# Side-chain swaps in a minibinder against Bsl3606

The surface that this binder covers on Bsl3606, a protein from Bradyrhizobium, combines a helix, part of a strand and neighboring loops. It mixes hydrophobic side chains with several positive charges and an exposed aspartate. The binder has 75 residues and meets this surface mainly through its first and fourth helices.

Target sequence: MQNMARNRFEKVSEVQPDAITLLLKRDNDGASGSIVLPAAASRGRLTTDQISAQLPAQDAFRGAIRLANDVKLALVVCDPDGVWKSEWGDLYQPID

Starting binder: SNLSEDEMADILIDIFFEVAEKAKGNAELFERLMKEKLRDEEIREMARKGYGLSAKEMVDRMTDYYKLFVKNASQ

Structure prediction before any mutation:
């Protein structure tokens, strides 16, 4: 049963200072991603955002969800190459 | 205890970054220090109640996060 949750994620154009950002990219060899942990999550102990190693895109997505849940931050997605898969949930852009 | 799930998470998050600060990029030291923190019964109870994790599972998850983001000291 994989068609369960109404998971919805905001699409962003760049890393956000108040959320976990999943950075997705595509190249000739496949889809990958990295996870950005914002400095603000460290409660002043770290001064710079932390960027993970590149992971296969599905691993990065799963890791980003887990991290966002664990640190109680929203997960936002930067996906300029169209890597996002519909089975991961809905990806939306806010309308101003 | 009267701690909410959010308050337990906040405490564990602060512990993560406290240990991360002390570990100075050394994942083996991070794991050792985190194991020491999780020997405290109250902290173990927060891991179990707030995240549904045993002490070992919490240490492993936090150490995995640390490894994801920290470059080795020999970078």
């Amino acid at each position: 049963m994989q068609n369960m949750a109404r998971n919805r994620f905001e699409k962003v154009s760049e890393v956000q200072p108040d959320a976990i950002t999943l950075l997705l990219k595509r190249d000739n060899d496949g889809a990958s991603g990295s996870i950005v942990l914002p400095a603000a999550a460290s409660r002043g102990r770290l001064t710079t955002d932390q960027i993970s190693a590149q992971l296969p895109a599905q691993d990065a997505f799963r890791g980003a969800i887990r991290l966002a849940n664990d640190v109680k931050l929203a997960l936002v997605v930067c996906d300029p190459d169209g890597v996002w898969k519909s089975e991961w949930g809905d990806l939306y852009q806010p309308i101003d | 205890s009267n701690l909410s799930e959010d308050e337990m998470a906040d405490i564990l998050i602060d512990i993560f970054f406290e240990v991360a600060e002390k570990a100075k990029g050394n994942a083996e030291l991070f794991e050792r220090l985190m194991k020491e923190k999780l020997r405290d019964e109250e902290i173990r109870e927060m891991a179990r109640k707030g995240y549904g994790l045993s002490a070992k599972e919490m240490v492993d998850r936090m150490t995995d996060y640390y490894k994801l983001f920290v470059k080795n000291a020999s970078q």

All structures here are computational predictions, and all outcomes are calculated from their interfaces rather than measured. Each trial swaps one or more binder residues and is compared with the baseline, the best design up to that point.

## Trial 1: R61E

The calculation strongly disfavors R61E. The binder's Arg61, on helix 4, forms a salt bridge with the target's Asp70 while lying against the like-charged Arg66. With glutamate there, no reliable bound arrangement emerges. An acid could in principle pair with Arg66, but losing the bridge and facing Asp70 with another negative charge probably outweighs that. Arg61 stays.

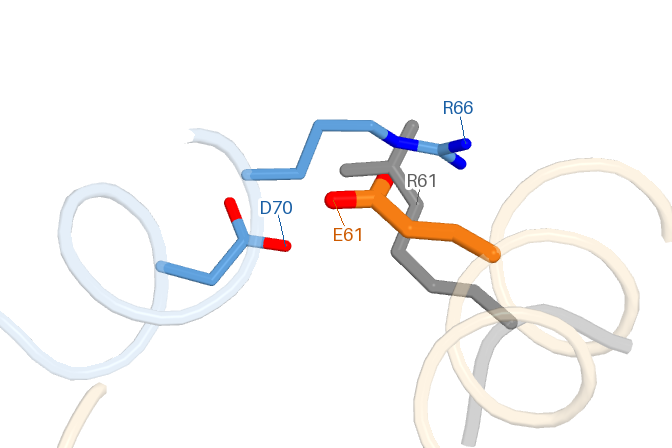
R61E beside the target's Arg66 and Asp70, with the old side chain in gray, the new one in orange and target residues in blue. Each close-up shows one of several predicted models, with close polar atoms joined by dashes; the text goes by what most predictions agree on, which may be fewer bonds.

## Trial 2: Y51F

Y51F is predicted to impair binding. The binder's Tyr51, on helix 3, rests on the target's Asp70 and hydrogen-bonds to its backbone. Phenylalanine keeps the packing but lacks the hydroxyl for that bond. Elsewhere, the binder's Asn72 gains contact with the target's Ser52 and Ala53. The lost bond may account for the cost in this particular setting, and tyrosine is retained.

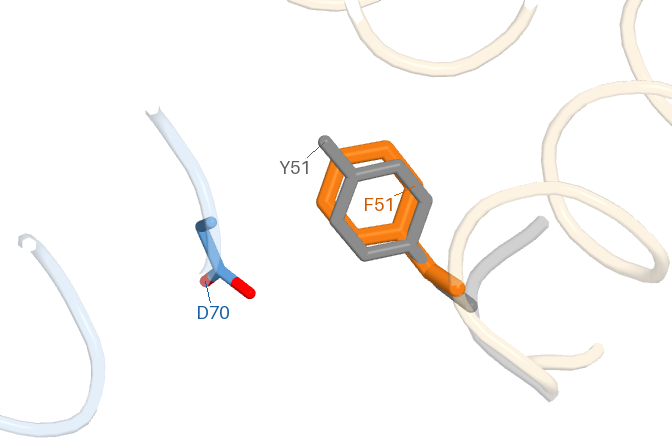
Y51F next to the target's Asp70.

## Trial 3: Y51N

Y51N brings a large drop in predicted binding. Asparagine is polar but much shorter than tyrosine, so it only grazes the target's Asp70, giving up both the packing and the backbone hydrogen bond. Reach and ring surface appear to matter more here than polarity alone. The baseline is unchanged.

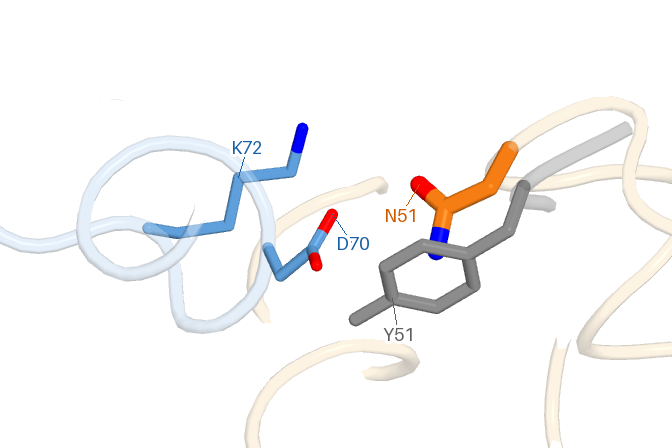
Y51N with the target's Asp70 and Lys72.

## Trial 4: E5P, E18W and E21Q

Together, E5P, E18W and E21Q are favored by the calculation. All sit on binder helix 1. Glu5 only brushes the target's Lys72, and proline makes no lasting contact. Trp18 lies against the target's Arg45 as Glu18 does, offering a broad ring to the arginine. Gln21 trades a salt bridge with Arg45 for packing and a hydrogen bond to its backbone.

The binder's Asp6 and Ile13 also gain contacts with the target's Lys72, while its Asp10 loses a salt bridge to Arg43 and its Leu68 a backbone hydrogen bond to Ala53. No single swap can be credited, and all three enter the baseline.

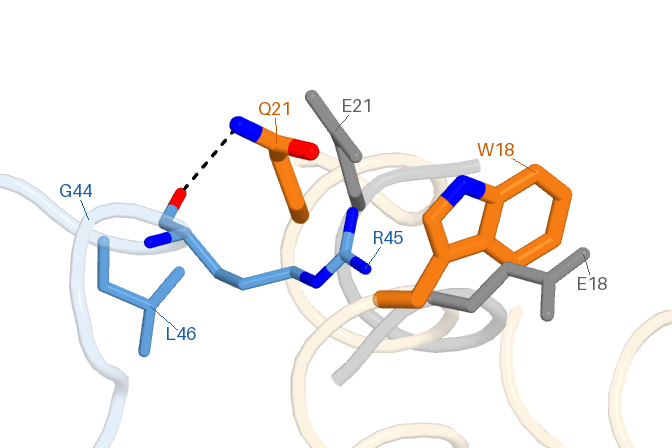
E21Q and E18W near the target's Gly44, Arg45 and Leu46.

## Trial 5: D10E, Y51W and F69W

The combination of D10E, Y51W and F69W is heavily disfavored, and the model cannot place the binder with confidence. In the baseline, Asp10 pairs with the target's Lys72 and Tyr51 bonds to Asp70. Phe69, on helix 4, nestles among the target's Ile35, Leu37, Gln50, Ile51, Ser52 and Leu67. Each swap enlarges a side chain that already makes contact, so crowding is plausible, though its source is unresolved. None is kept.

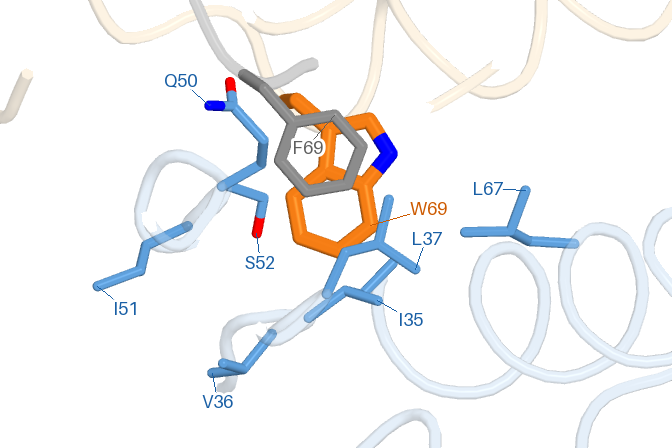
F69W among the target's Ile35, Leu37, Gln50, Ile51, Ser52 and Leu67.

## Trial 6: Y65L, L68R and F69Y

Y65L, L68R and F69Y are predicted to impair binding severely, leaving no dependable model of the complex. On binder helix 4, leucine cannot reproduce Tyr65's hydrogen bonds to the target's Arg66 and Asp70. Arginine puts a charge where Leu68 skims the target's Ile35 and Leu55, and Tyr69 adds a hydroxyl to a largely nonpolar pocket. Any of these could contribute, and the set is dropped.

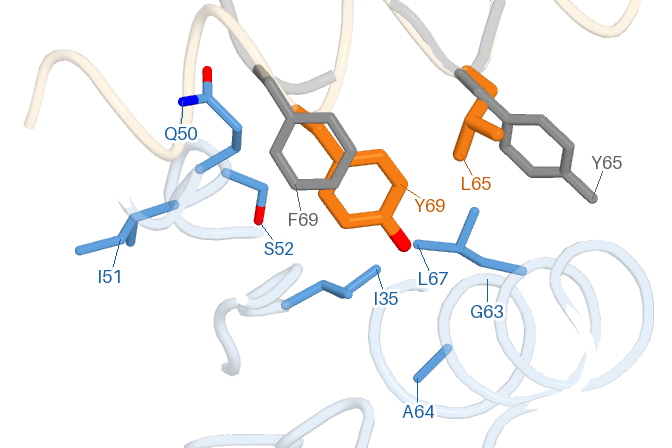
F69Y and Y65L, laid onto the baseline's pose, near the target's Ile35, Ile51, Gly63 and Leu67.

## Trial 7: Y65N

Y65N alone is predicted to improve binding. The binder's Tyr65 lies across the target's Arg66, Leu67 and Asp70, hydrogen-bonding to the Arg66 backbone and to Asp70. Asparagine still bonds to both residues and touches Leu67, with far less bulk.

The compact amide may let the surrounding helices settle better. The binder's Asp10 regains its salt bridge with the target's Arg43, Phe16 reaches Val71, and Leu68 packs against Ile35. In exchange, the binder's Phe17 leaves Ala41 and Gln21 loses its bond to the Arg45 backbone. Asn65 is carried forward.

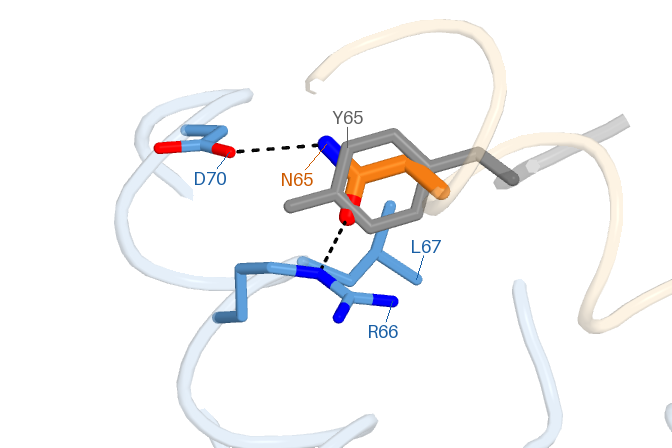
Y65N against the target's Arg66, Leu67 and Asp70.

## Trial 8: I13L, D64L and L68M

The calculation weighs heavily against I13L, D64L and L68M together. On binder helix 1, Ile13 touches the target's Arg43, Val71 and Lys72, whereas leucine keeps only Val71. On helix 4, Leu64 lacks Asp64's backbone-mediated hydrogen bond with the target's Arg66, and Met68 holds Gly63 but loses Ile35 and Leu67. The binder's Asp6 also loses its hydrogen bond to Lys72, and Asp10 its salt bridge there. Even conservative swaps seem able to loosen the fit, and none is adopted.

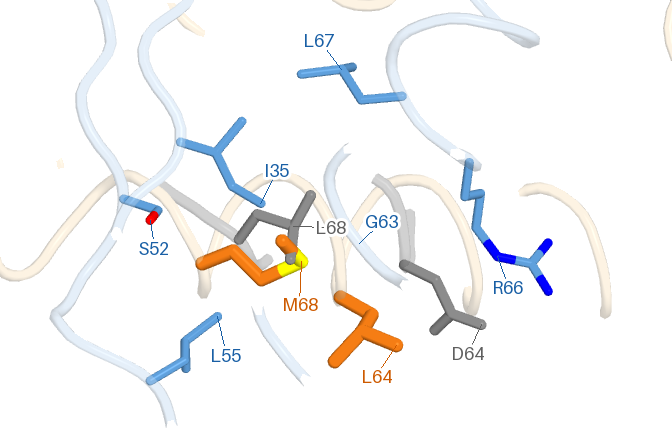
L68M and D64L near the target's Ile35, Gly63, Arg66 and Leu67.

## Trial 9: D6S, Q21M and N65Q

With D6S, Q21M and N65Q, predicted binding falls sharply and the binder's position becomes uncertain. Serine removes the charge that Asp6 pairs with the target's Lys72. Glutamine lengthens the amide that Asn65 presents to the target's Arg66 and Asp70. Gln21 only skirts the target's Arg45 to Thr47 loop, so the other two swaps are likelier causes, though neither is isolated. The baseline stands.

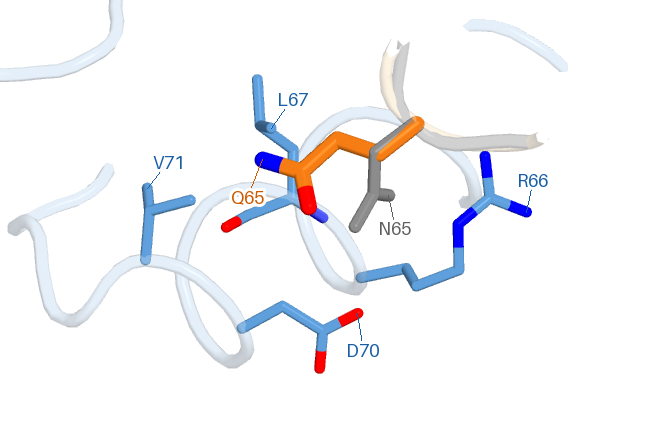
N65Q, laid onto the baseline's pose, beside the target's Arg66, Leu67, Asp70 and Val71.

## Trial 10: F17E

F17E is strongly disfavored. From the middle of binder helix 1, Phe17 contacts the target's Leu37, Ser42, Arg45, Leu46 and Val71. Glutamate keeps only Leu46 and adds a hydrogen bond to Thr47. The binder shifts, and its Asp6, Asp10 and Ile13 lose interactions with the target's Lys72, which its Ala9 and Tyr51 now touch. Despite the nearby arginine, this site appears to need a large nonpolar group, so Phe17 remains.

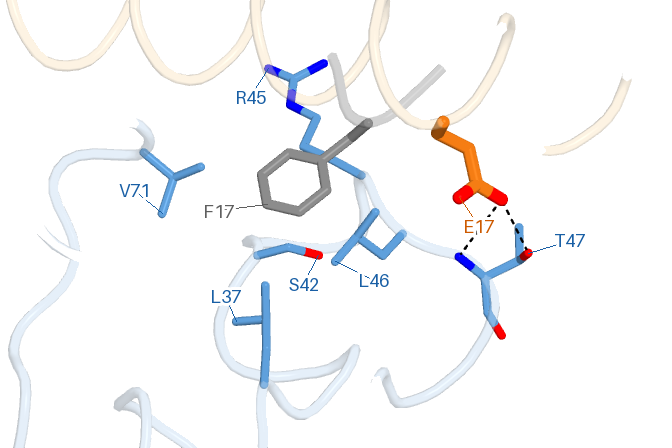
F17E among the target's Leu37, Ser42, Arg45, Leu46, Thr47 and Val71.

## Trial 11: F17L

F17L is also predicted to impair binding greatly. Leucine retains the target's loop residues Ser42, Arg45 and Leu46 but misses Leu37 and Val71, and the binder's Leu68 loses touch with the target's Leu67. Both replacements of Phe17 give up Leu37 and Val71, suggesting that the ring matters because it spans the whole site. Hydrophobicity alone seems insufficient, and the swap is discarded.

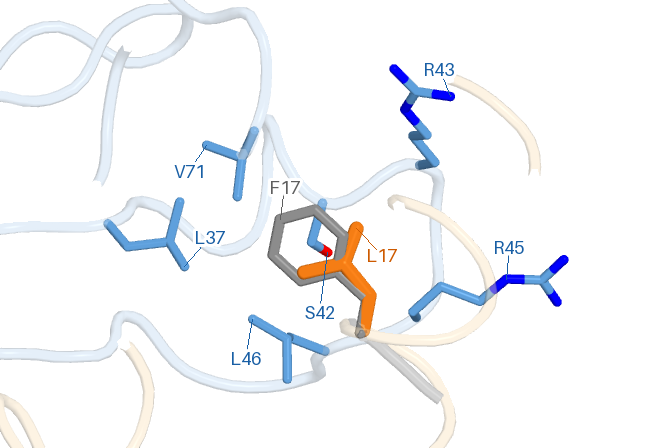
F17L with the target's Leu37, Ser42, Arg43, Arg45, Leu46 and Val71.

## Trial 12: E28K

The calculation favors E28K. The position lies on binder helix 2, where neither glutamate nor lysine makes steady contact with the target. The charge reversal might act within the binder itself, but the contacts do not explain the gain. Lys28 joins the baseline.

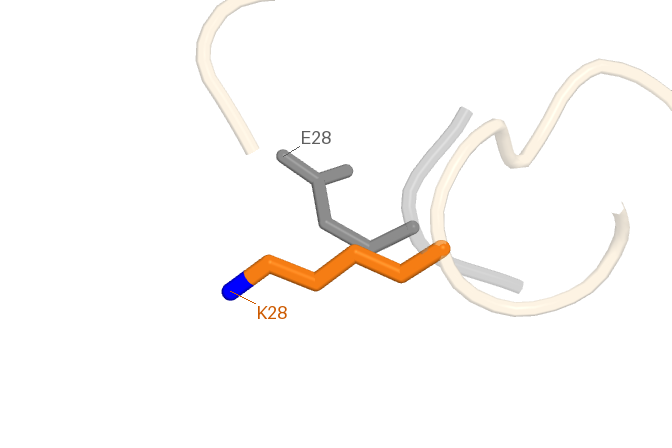
E28K, with no target residue close enough to be drawn.

## Trial 13: A9M, A20G and Y51F

A9M, A20G and Y51F together lower predicted binding by a wide margin. On binder helix 1, Met9 presses against the target's Lys72, which alanine only brushes. Gly20 gives up a faint contact with the target's Leu46 and may make the helix less stable. Phe51 again packs against Asp70 without a hydrogen bond. Meanwhile the binder's Asp6 loses its hydrogen bond to Lys72, and its Ile13 and Phe17 part from Arg43. These losses suggest a displaced helix 1, and the set is rejected.

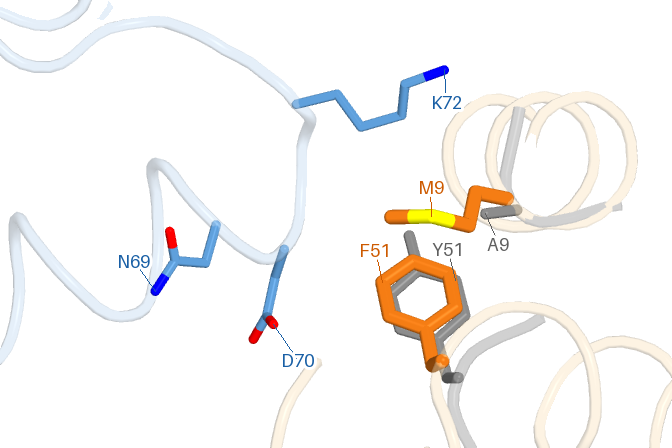
Y51F and A9M near the target's Asn69, Asp70 and Lys72.

## Trial 14: Y51F

Y51F on the current baseline leaves predicted binding about the same. As in trial 2, the ring stays against the target's Asp70 and the backbone hydrogen bond disappears. This time the binder's Ile13 also gains contact with Asp70, which may compensate. The hydroxyl's value therefore seems to depend on the rest of the design, and this swap alone does not account for trial 13. Tyr51 stays.

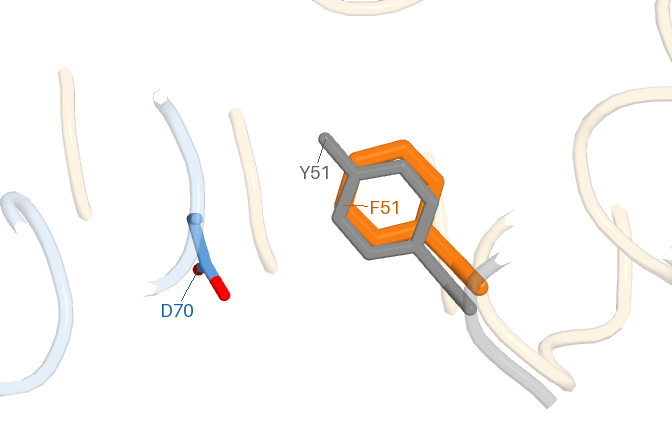
Y51F beside the target's Asp70.

## Trial 15: D64W

The calculation is essentially indifferent to D64W. The binder's Asp64 has a backbone-mediated hydrogen bond with the target's Arg66, and tryptophan replaces it with packing against the same residue. The two interactions may be of similar worth, so this position appears tolerant. The baseline keeps Asp64.

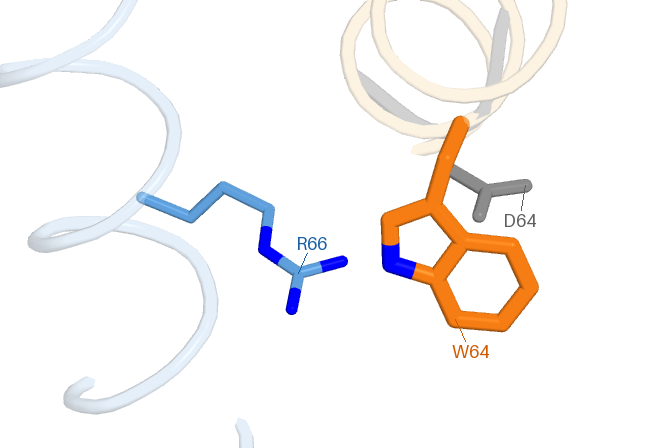
D64W next to the target's Arg66.

## Trial 16: I13S, F16W and M62L

I13S, F16W and M62L are disfavored as a group. Ser13 touches the target's Val71 and hydrogen-bonds to its backbone, but gives up isoleucine's contacts with Arg43 and Lys72. Trp16 extends beyond Val71 to the target's Leu37 and Leu67, while Leu62, on helix 4, rests on Asp70 as methionine does.

The binder's Ala9 and Asp10 gain packing against the target's Lys72. However, its Asp6 loses the hydrogen bond there, and its Asp10 and Phe17 lose interactions with Arg43. The added contacts apparently fail to cover these losses, and none of the swaps is kept.

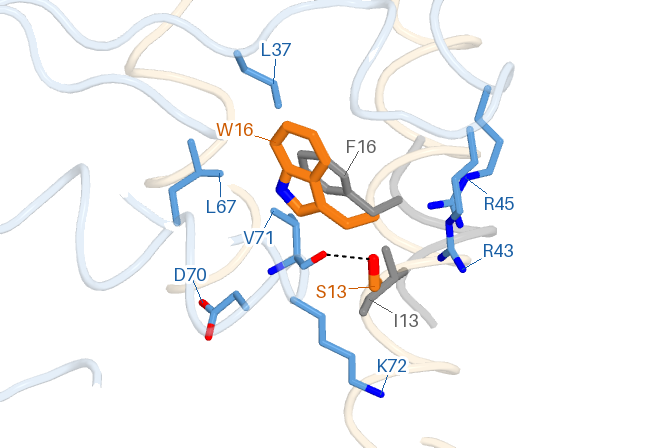
I13S and F16W among the target's Leu37, Arg43, Leu67, Val71 and Lys72.

## Trial 17: D6S, R61A and F69I

D6S, R61A and F69I are predicted to impair binding drastically, and no trustworthy complex results. The swaps remove the charges that Asp6 pairs with the target's Lys72 and Arg61 with Asp70. They also put a smaller, branched side chain in the pocket around the target's Ile35, Leu37 and Leu67. With separate regions altered at once, the cost cannot be apportioned. The baseline holds.

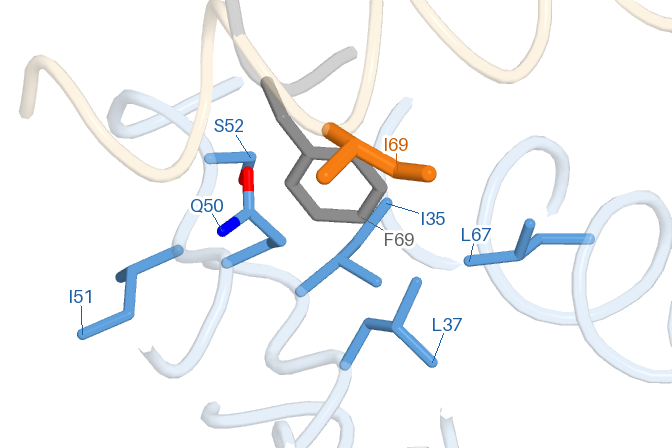
F69I, laid onto the baseline's pose, among the target's Ile35, Leu37, Gln50, Ile51, Ser52 and Leu67.

## Trial 18: W18Y

W18Y makes no appreciable difference to predicted binding. Tyrosine lies against the target's Arg45 just as tryptophan does, suggesting that either aromatic face suits the arginine. Trp18 is retained.

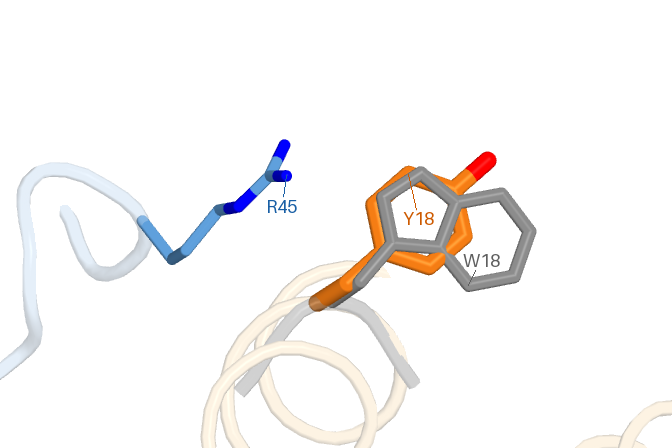
W18Y against the target's Arg45.

## The resulting design

The best design is the baseline from trial 12, carrying E5P, E18W, E21Q, E28K and Y65N. The calculation favors it strongly over the start and models its interface with confidence.

Final binder: SNLSPDEMADILIDIFFWVAQKAKGNAKLFERLMKEKLRDEEIREMARKGYGLSAKEMVDRMTDNYKLFVKNASQ

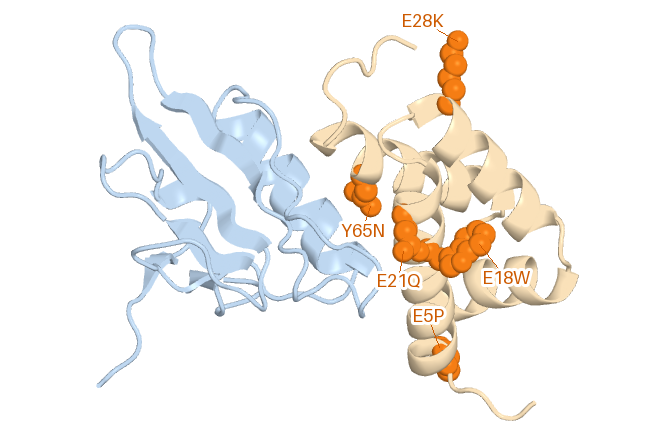
The whole final complex, with the target in pale blue, the binder in pale orange and side chains that differ from the start as orange spheres.

## What this target wants from a binder

The predictions favor a large aromatic side chain at binder position 17, spanning the target's Leu37, Leu46 and Val71. Both leucine and glutamate are strongly disfavored there. The binder's Phe69 fills the pocket by the target's Ile35, Leu37 and Leu67, with Ile13 and Leu68 adding hydrophobic packing. Every variant that alters these three is disfavored, though always alongside other swaps.

Around the target's Arg66 and Asp70, the predictions favor arginine at binder position 61, a compact asparagine at 65 and a ring at 51, where tyrosine is the safer choice. An acid at 61 and asparagine at 51 are best avoided. The binder's Asp6 and Asp10 complement the target's Lys72 and Arg43, and weakened links to these residues recur in disfavored designs.

There is more freedom at binder position 18, where tryptophan and tyrosine fare alike, and at 64, which accepts aspartate or tryptophan. Lysine is favored over glutamate at 28, for reasons the interface does not reveal.